Reading a nanobody interface with an S4 domain protein

The target is an RNA-binding S4 domain-containing protein from the Terrabacteria group. The site is mostly beta strand with adjoining loops, and it mixes charged and hydrophobic side chains.

Target sequence: MRVDKYLQISQLVRRRVMAQRLCDAGRIQINERRAKPAAPVAVGDVLDVNLGERRLRVRVLHLPASPREAARTAPFEILDQERTGRWP

Starting nanobody: QVQLVESGGGLVQAGGSLRLSCAASGFTFSKNSMHWYRQAPGKEREWVAAILAIGNEPHYADSVKGRFTISRDNAKNTVYLQMNSLKPEDTAVYYCNVLVRLRPFKFKEYWGQGTQVTVSA

Every structure and binding change here comes from computation, and none is measured. Numbering runs sequentially along each chain, without an antibody scheme. Mutations are always in the nanobody and are made on the parent sequence, the best design so far.

If we swap in L99Q, does the nanobody hold the target any differently? Yes, it is predicted to hold far less well. In the parent sequence, this CDR3 leucine packs against target R59, whereas the variant has no reliable bound structure. Arginine has a hydrocarbon stem beneath its charged tip, which probably suits leucine better than a polar amide.

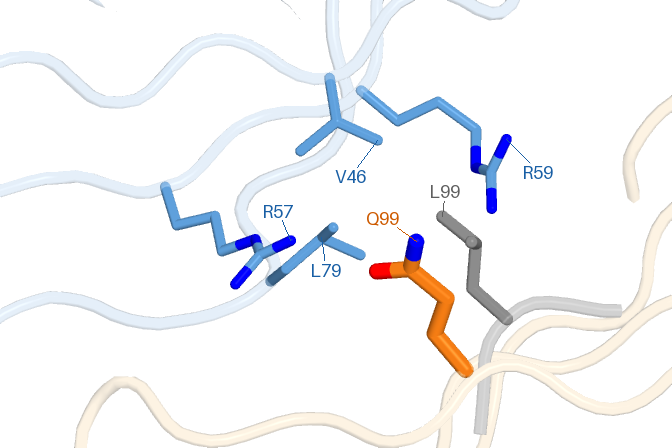
L99Q near target V46, R57, R59 and L79, with the old side chain gray, the new one orange and target residues blue. Here and below, any dashes link polar atoms that lie close in one sampled model; some don't hold up in repeat predictions, and the text doesn't count them.

Which binds more strongly, the parent sequence or a variant with R101K, F105V and F107V? The parent sequence is predicted to, by a wide margin. Its CDR3 R101 forms a salt bridge with target D80, F107 rests on target R57, and F105 lies across target R55 to R57 and D80 to E82. The variant cannot be placed with confidence. Losing both rings may remove too much surface, though the mutations cannot be judged separately.

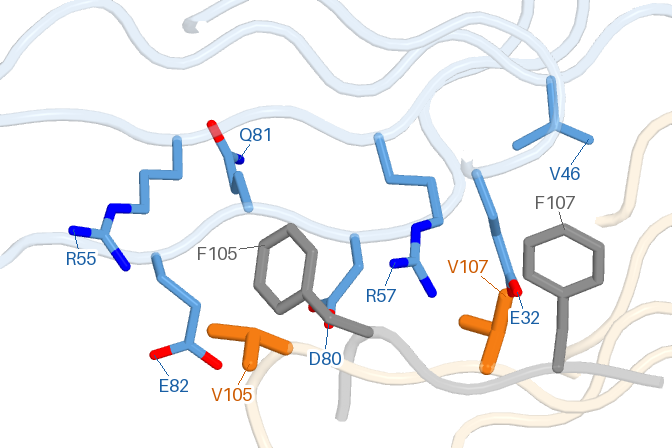
F105V and F107V near target R55, R57, D80, Q81 and E82.

Does H59S improve binding, or is it a liability? It is a severe liability in the model. This CDR2 histidine packs against target L61 and hydrogen bonds to target H62, and with serine no dependable binding arrangement emerges. Serine is probably too short to fill the same space.

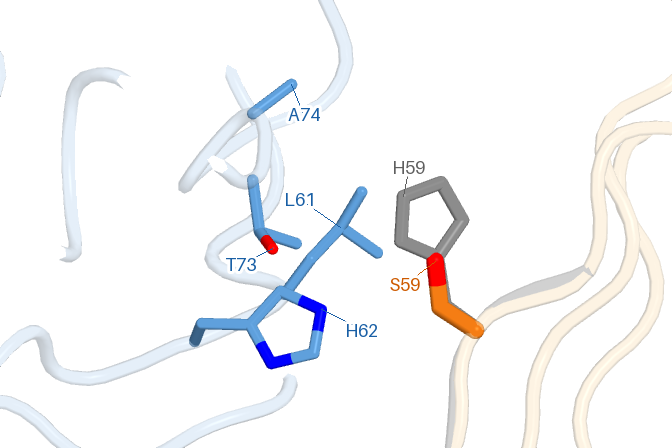
H59S laid onto the earlier design's pose, near target L61, H62, T73 and A74.

Does F107Y raise, lower or preserve binding? It raises predicted binding. Tyrosine keeps the packing on target R57, extends it to target L79 and hydrogen bonds to the L79 backbone. The added hydroxyl plausibly explains the gain, and this variant becomes the parent sequence.

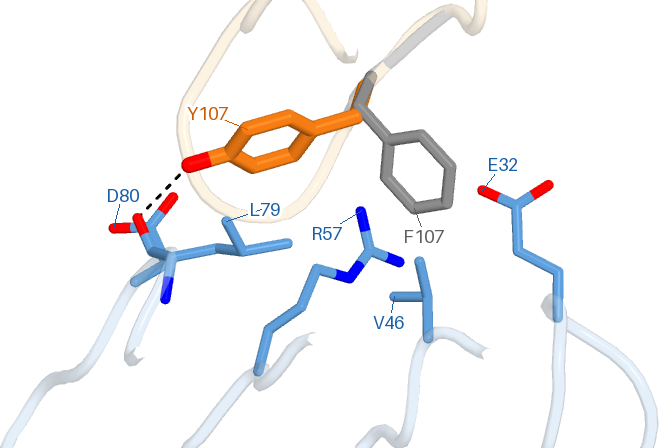
F107Y near target R57, L79 and D80.

With P104K swapped in, does the hold change? Not really; it is computed to be about the same. The CDR3 proline only grazes target D80, while lysine packs against target E82 and forms a salt bridge with it. An exposed ion pair may barely repay the cost of displacing water. The parent sequence stays.

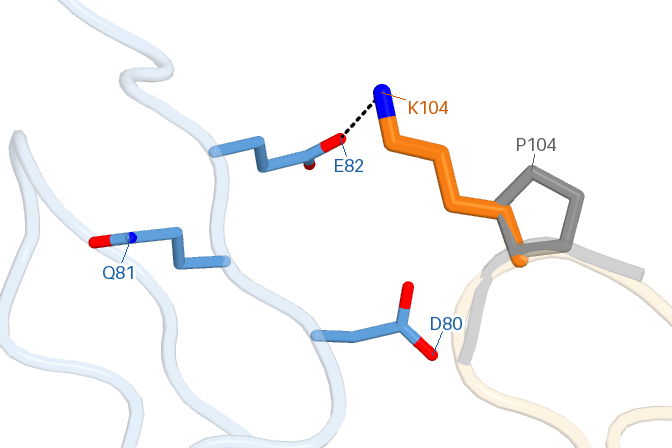
P104K near target D80, Q81 and E82.

How does a variant with N32S, A53Y and P104K rank against the parent sequence? The variant appears stronger in the prediction, and all three mutations are carried forward. CDR1 position 32 has no lasting target contact before or after. In CDR2, Y53 brushes target E77, where alanine had no stable contact. K104 again pairs with target E82, and nanobody L99 gains packing on target V46. Since P104K alone was neutral, the benefit presumably involves the other mutations or the combination.

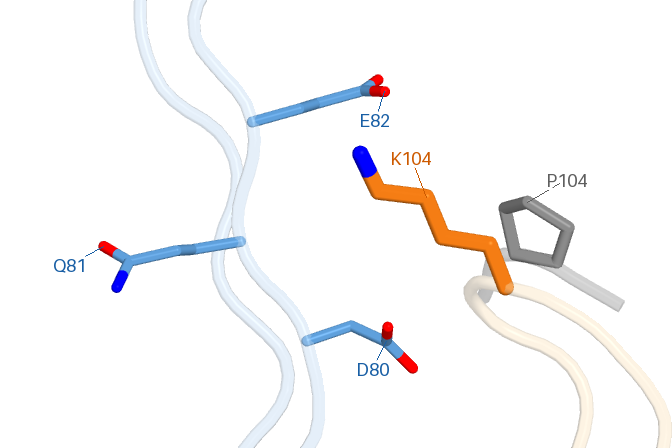
P104K near target D80, Q81 and E82.

Do S33T, N97E and F105L together help or hurt? They hurt predicted binding greatly. In the parent sequence, CDR1 S33 hydrogen bonds to target E77, CDR3 N97 hydrogen bonds to target R59, and F105 spreads over the strands. The variant yields no trustworthy complex. Glutamate might seem a natural partner for R59, but its effect cannot be separated from the added methyl at 33 or the missing ring at 105.

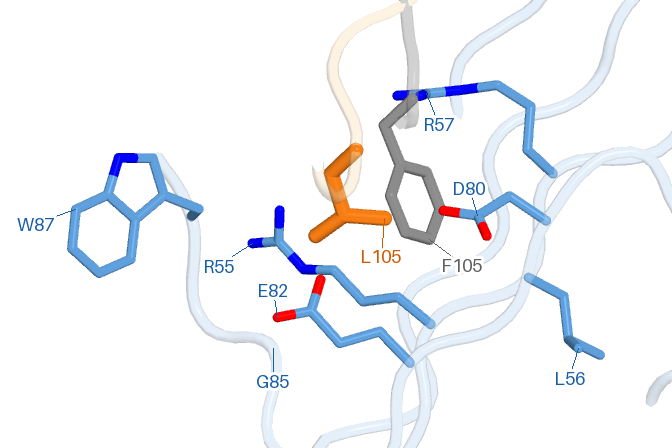
F105L near target R55, L56, R57, D80 and E82.

Is binding raised, lowered or preserved by H35Y, K104Y and E109D? It is lowered sharply in the model. CDR1 Y35 still packs on target R59 but trades histidine's hydrogen bond to it for one to target E77. Y104 gives up the salt bridge to target E82, instead packing on D80 and E82 and bonding to the Q81 backbone. CDR3 D109 keeps the salt bridge to target R59, and nanobody L99 gains target L79. Disturbed bonding around R59 may contribute, but the contacts do not explain so large a loss.

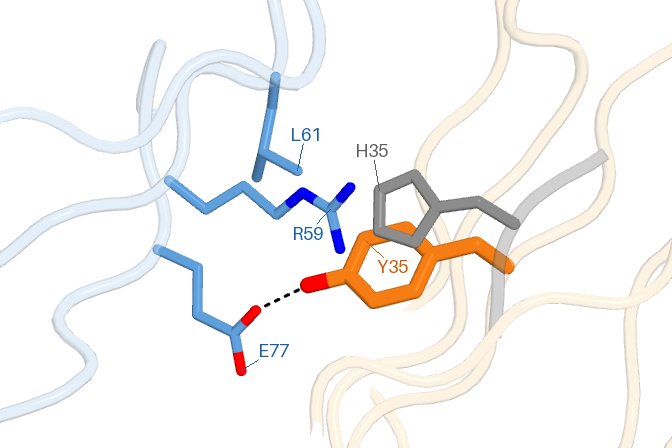
H35Y near target R59, L61 and E77.

If we swap in L52V, is the hold any different? No, it is predicted to be much as before, and the parent sequence stays. Like leucine, this CDR2 valine packs on target L61 and E77, so a smaller hydrophobe seems sufficient. Nanobody H59 loses its packing and hydrogen bond with target H62, suggesting that those contacts are not histidine's whole contribution.

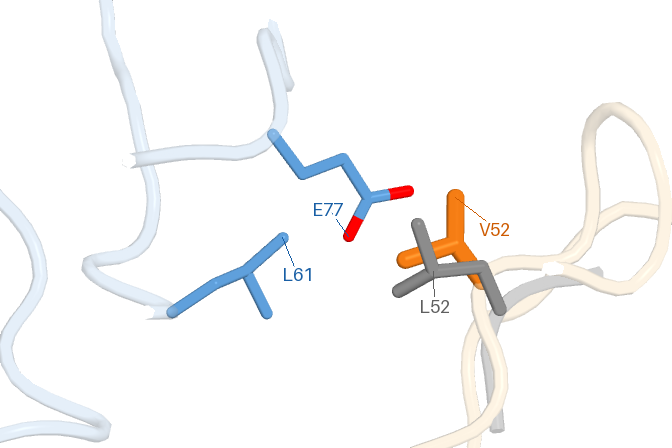
L52V near target L61 and E77.

Which is stronger, the parent sequence or a variant with S33K, L99V and K106E? The parent sequence is expected to bind far more strongly. Its S33 bonds to target E77, L99 packs on target V46 and R59, and K106 just skims target R57. The variant finds no convincing placement. Lysine may crowd position 33 or valine fall short at 99, but neither is tested alone.

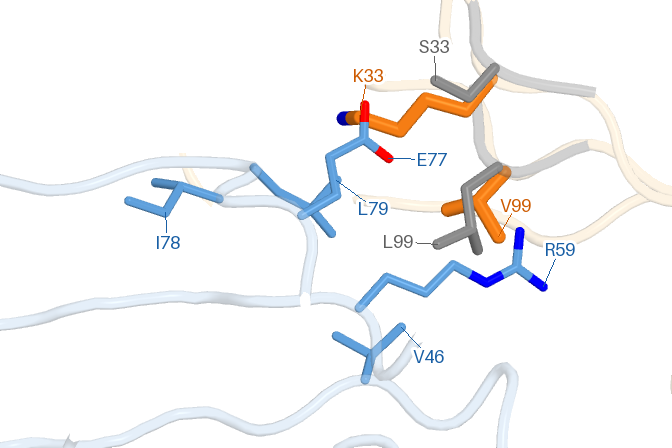
L99V and S33K laid onto the earlier design's pose, near target V46, R59, E77 and L79.

Is Y107S an improvement or a liability? It improves computed binding and enters the parent sequence. Tyrosine had packed on target R57, L79 and D80, with hydrogen bonds to D80 and the L79 backbone. Serine replaces all this with a hydrogen bond to target R57, while nanobody L99 gains packing on target L79. The ring is therefore dispensable. Both tyrosine and serine offer a hydroxyl that phenylalanine lacks, and the smaller one may let L99 settle closer.

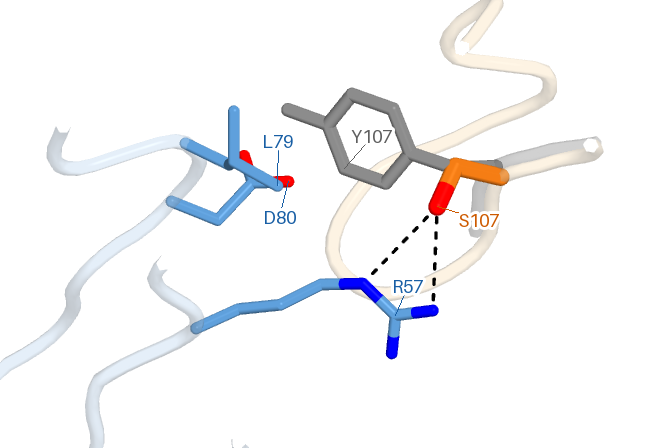
Y107S near target R57, L79 and D80.

Do L52M, Y53V and H59R raise, lower or preserve binding? They lower predicted binding greatly. M52 keeps target L61 but loses E77, and V53 loses tyrosine's light touch on E77. R59 in the nanobody only grazes target L61, T73 and A74, replacing histidine's close fit against L61 and H62. CDR2 seems to loosen as a whole, with no single mutation identifiable as the cause.

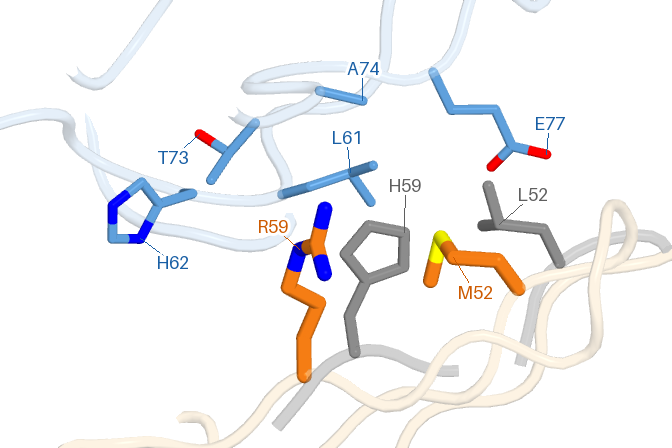
H59R and L52M near target L61, H62, T73, A74 and E77.

Does swapping in K104R change the hold? Not appreciably in the model, so lysine stays. Arginine retains the salt bridge to target E82 and adds a hydrogen bond to the target Q81 backbone. Either positive side chain seems to serve, and the extra bond brings no clear benefit.

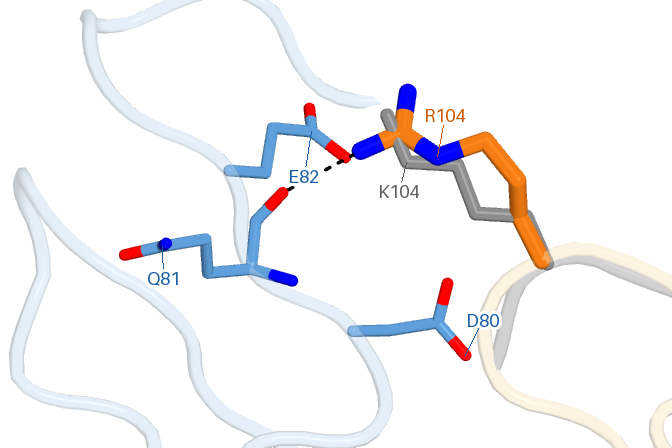
K104R near target D80, Q81 and E82.

How does a variant with Y53F, N97Q and F105Q compare with the parent sequence? The parent sequence is far stronger by prediction. The mutations remove a hydroxyl near target E77, lengthen the amide that bonds to target R59, and make the ring position at 105 polar. No reliable complex results, and the blame cannot be divided.

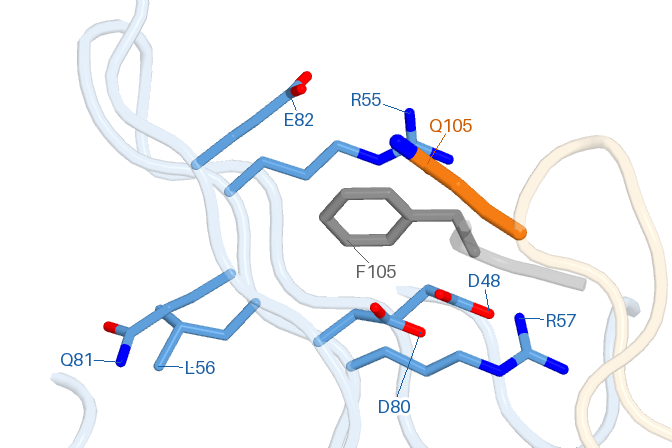
F105Q laid onto the earlier design's pose, near target R55, R57, D80 and E82.

Does F105N alone help, or is it a liability? It is a major predicted liability, leaving the binding arrangement uncertain. Phenylalanine covers target R55 to R57 and D80 to E82, while its backbone hydrogen bonds to R57 and D80. Although this patch is rich in charges, it probably needs a broad nonpolar group lying on the side-chain stems, which asparagine cannot supply.

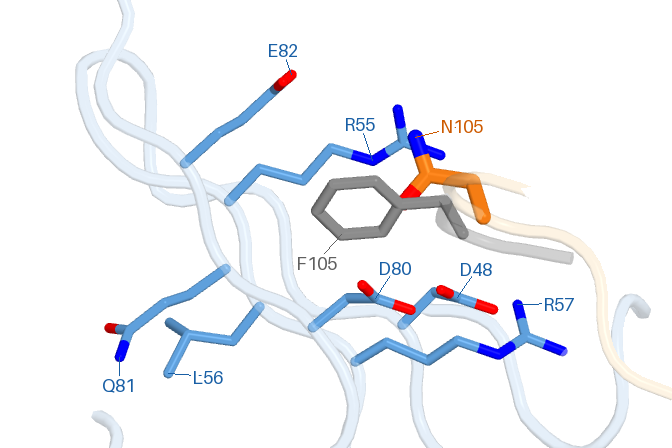
F105N laid onto the earlier design's pose, near target R55, R57, D80 and E82.

Does E109D raise, lower or preserve binding? It lowers computed binding. Aspartate keeps the salt bridge to target R59, and nanobody R101 gains packing on target D80, but nanobody H35 loses its hydrogen bond to R59. The shorter acid may draw the arginine away from its other partner, so length seems to matter along with charge.

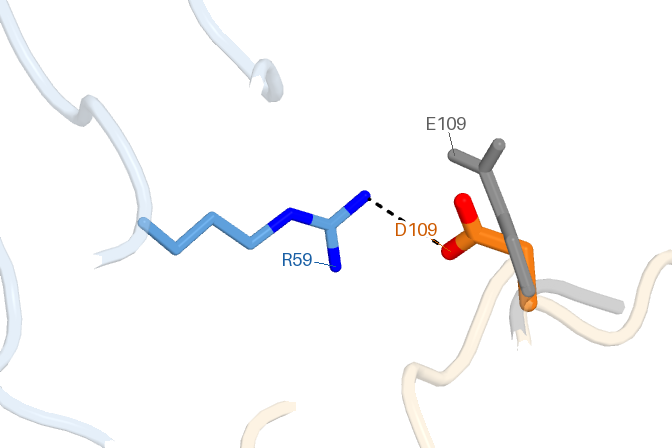
E109D near target R59.

With V98A, R101K and F105M swapped in, does the nanobody hold differently? Yes, its predicted hold is weaker. A98 loses valine's slight contact with target R59, while K101 keeps the salt bridge to target D80. M105 covers the same target residues as phenylalanine but lacks the backbone hydrogen bond to R57. Nanobody K104 gains packing on target E82 and a bond to the Q81 backbone. Methionine may be a partial substitute for the ring, though its effect is not isolated.

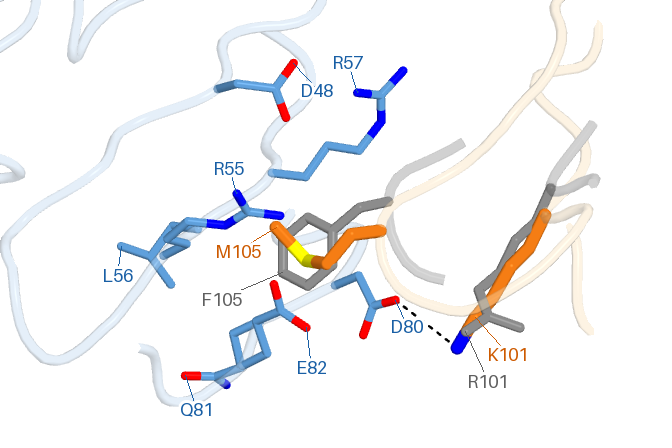
F105M and R101K near target R55, R57, D80 and E82.

The best design overall carries N32S, A53Y, P104K and F107S relative to the start. It is predicted to bind far better, with a confidently modelled interface.

Final nanobody: QVQLVESGGGLVQAGGSLRLSCAASGFTFSKSSMHWYRQAPGKEREWVAAILYIGNEPHYADSVKGRFTISRDNAKNTVYLQMNSLKPEDTAVYYCNVLVRLRKFKSKEYWGQGTQVTVSA

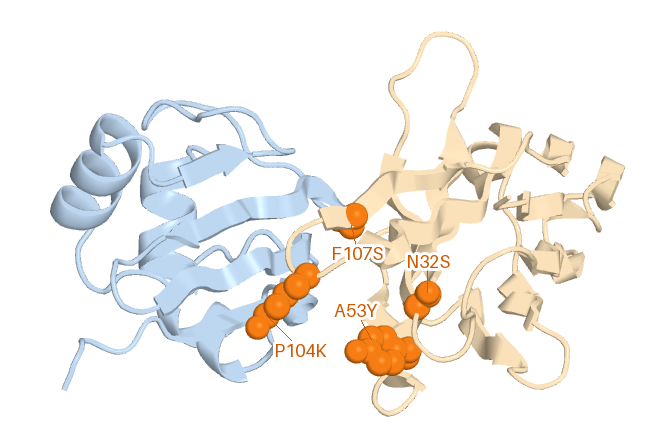
The whole final complex, with the target pale blue, the nanobody pale orange and side chains that differ from the start as orange spheres.

The predictions favor a nanobody with nonpolar surfaces against the target's strands and well-placed polar partners around them. Nanobody F105 supplies a broad ring over target R55 to R57 and D80 to E82, and L99 a hydrophobe against target V46, R59 and L79. Target R59 is further held by nanobody H35, N97 and E109, where glutamate is preferred to aspartate. Histidine is favored at nanobody position 59, beside target L61 and H62, and a hydroxyl at 107, best of all serine bonding to target R57.

The favored design also keeps nanobody S33 against target E77 and R101 against target D80, although neither is tested alone. Position 52 accepts leucine or valine, and 104 accepts lysine or arginine, with little sign that its salt bridge adds strength by itself. The predictions argue against polar amides at 99 or 105, shrinking nanobody H59 to serine, shortening E109, and assuming that more contacts mean a better design.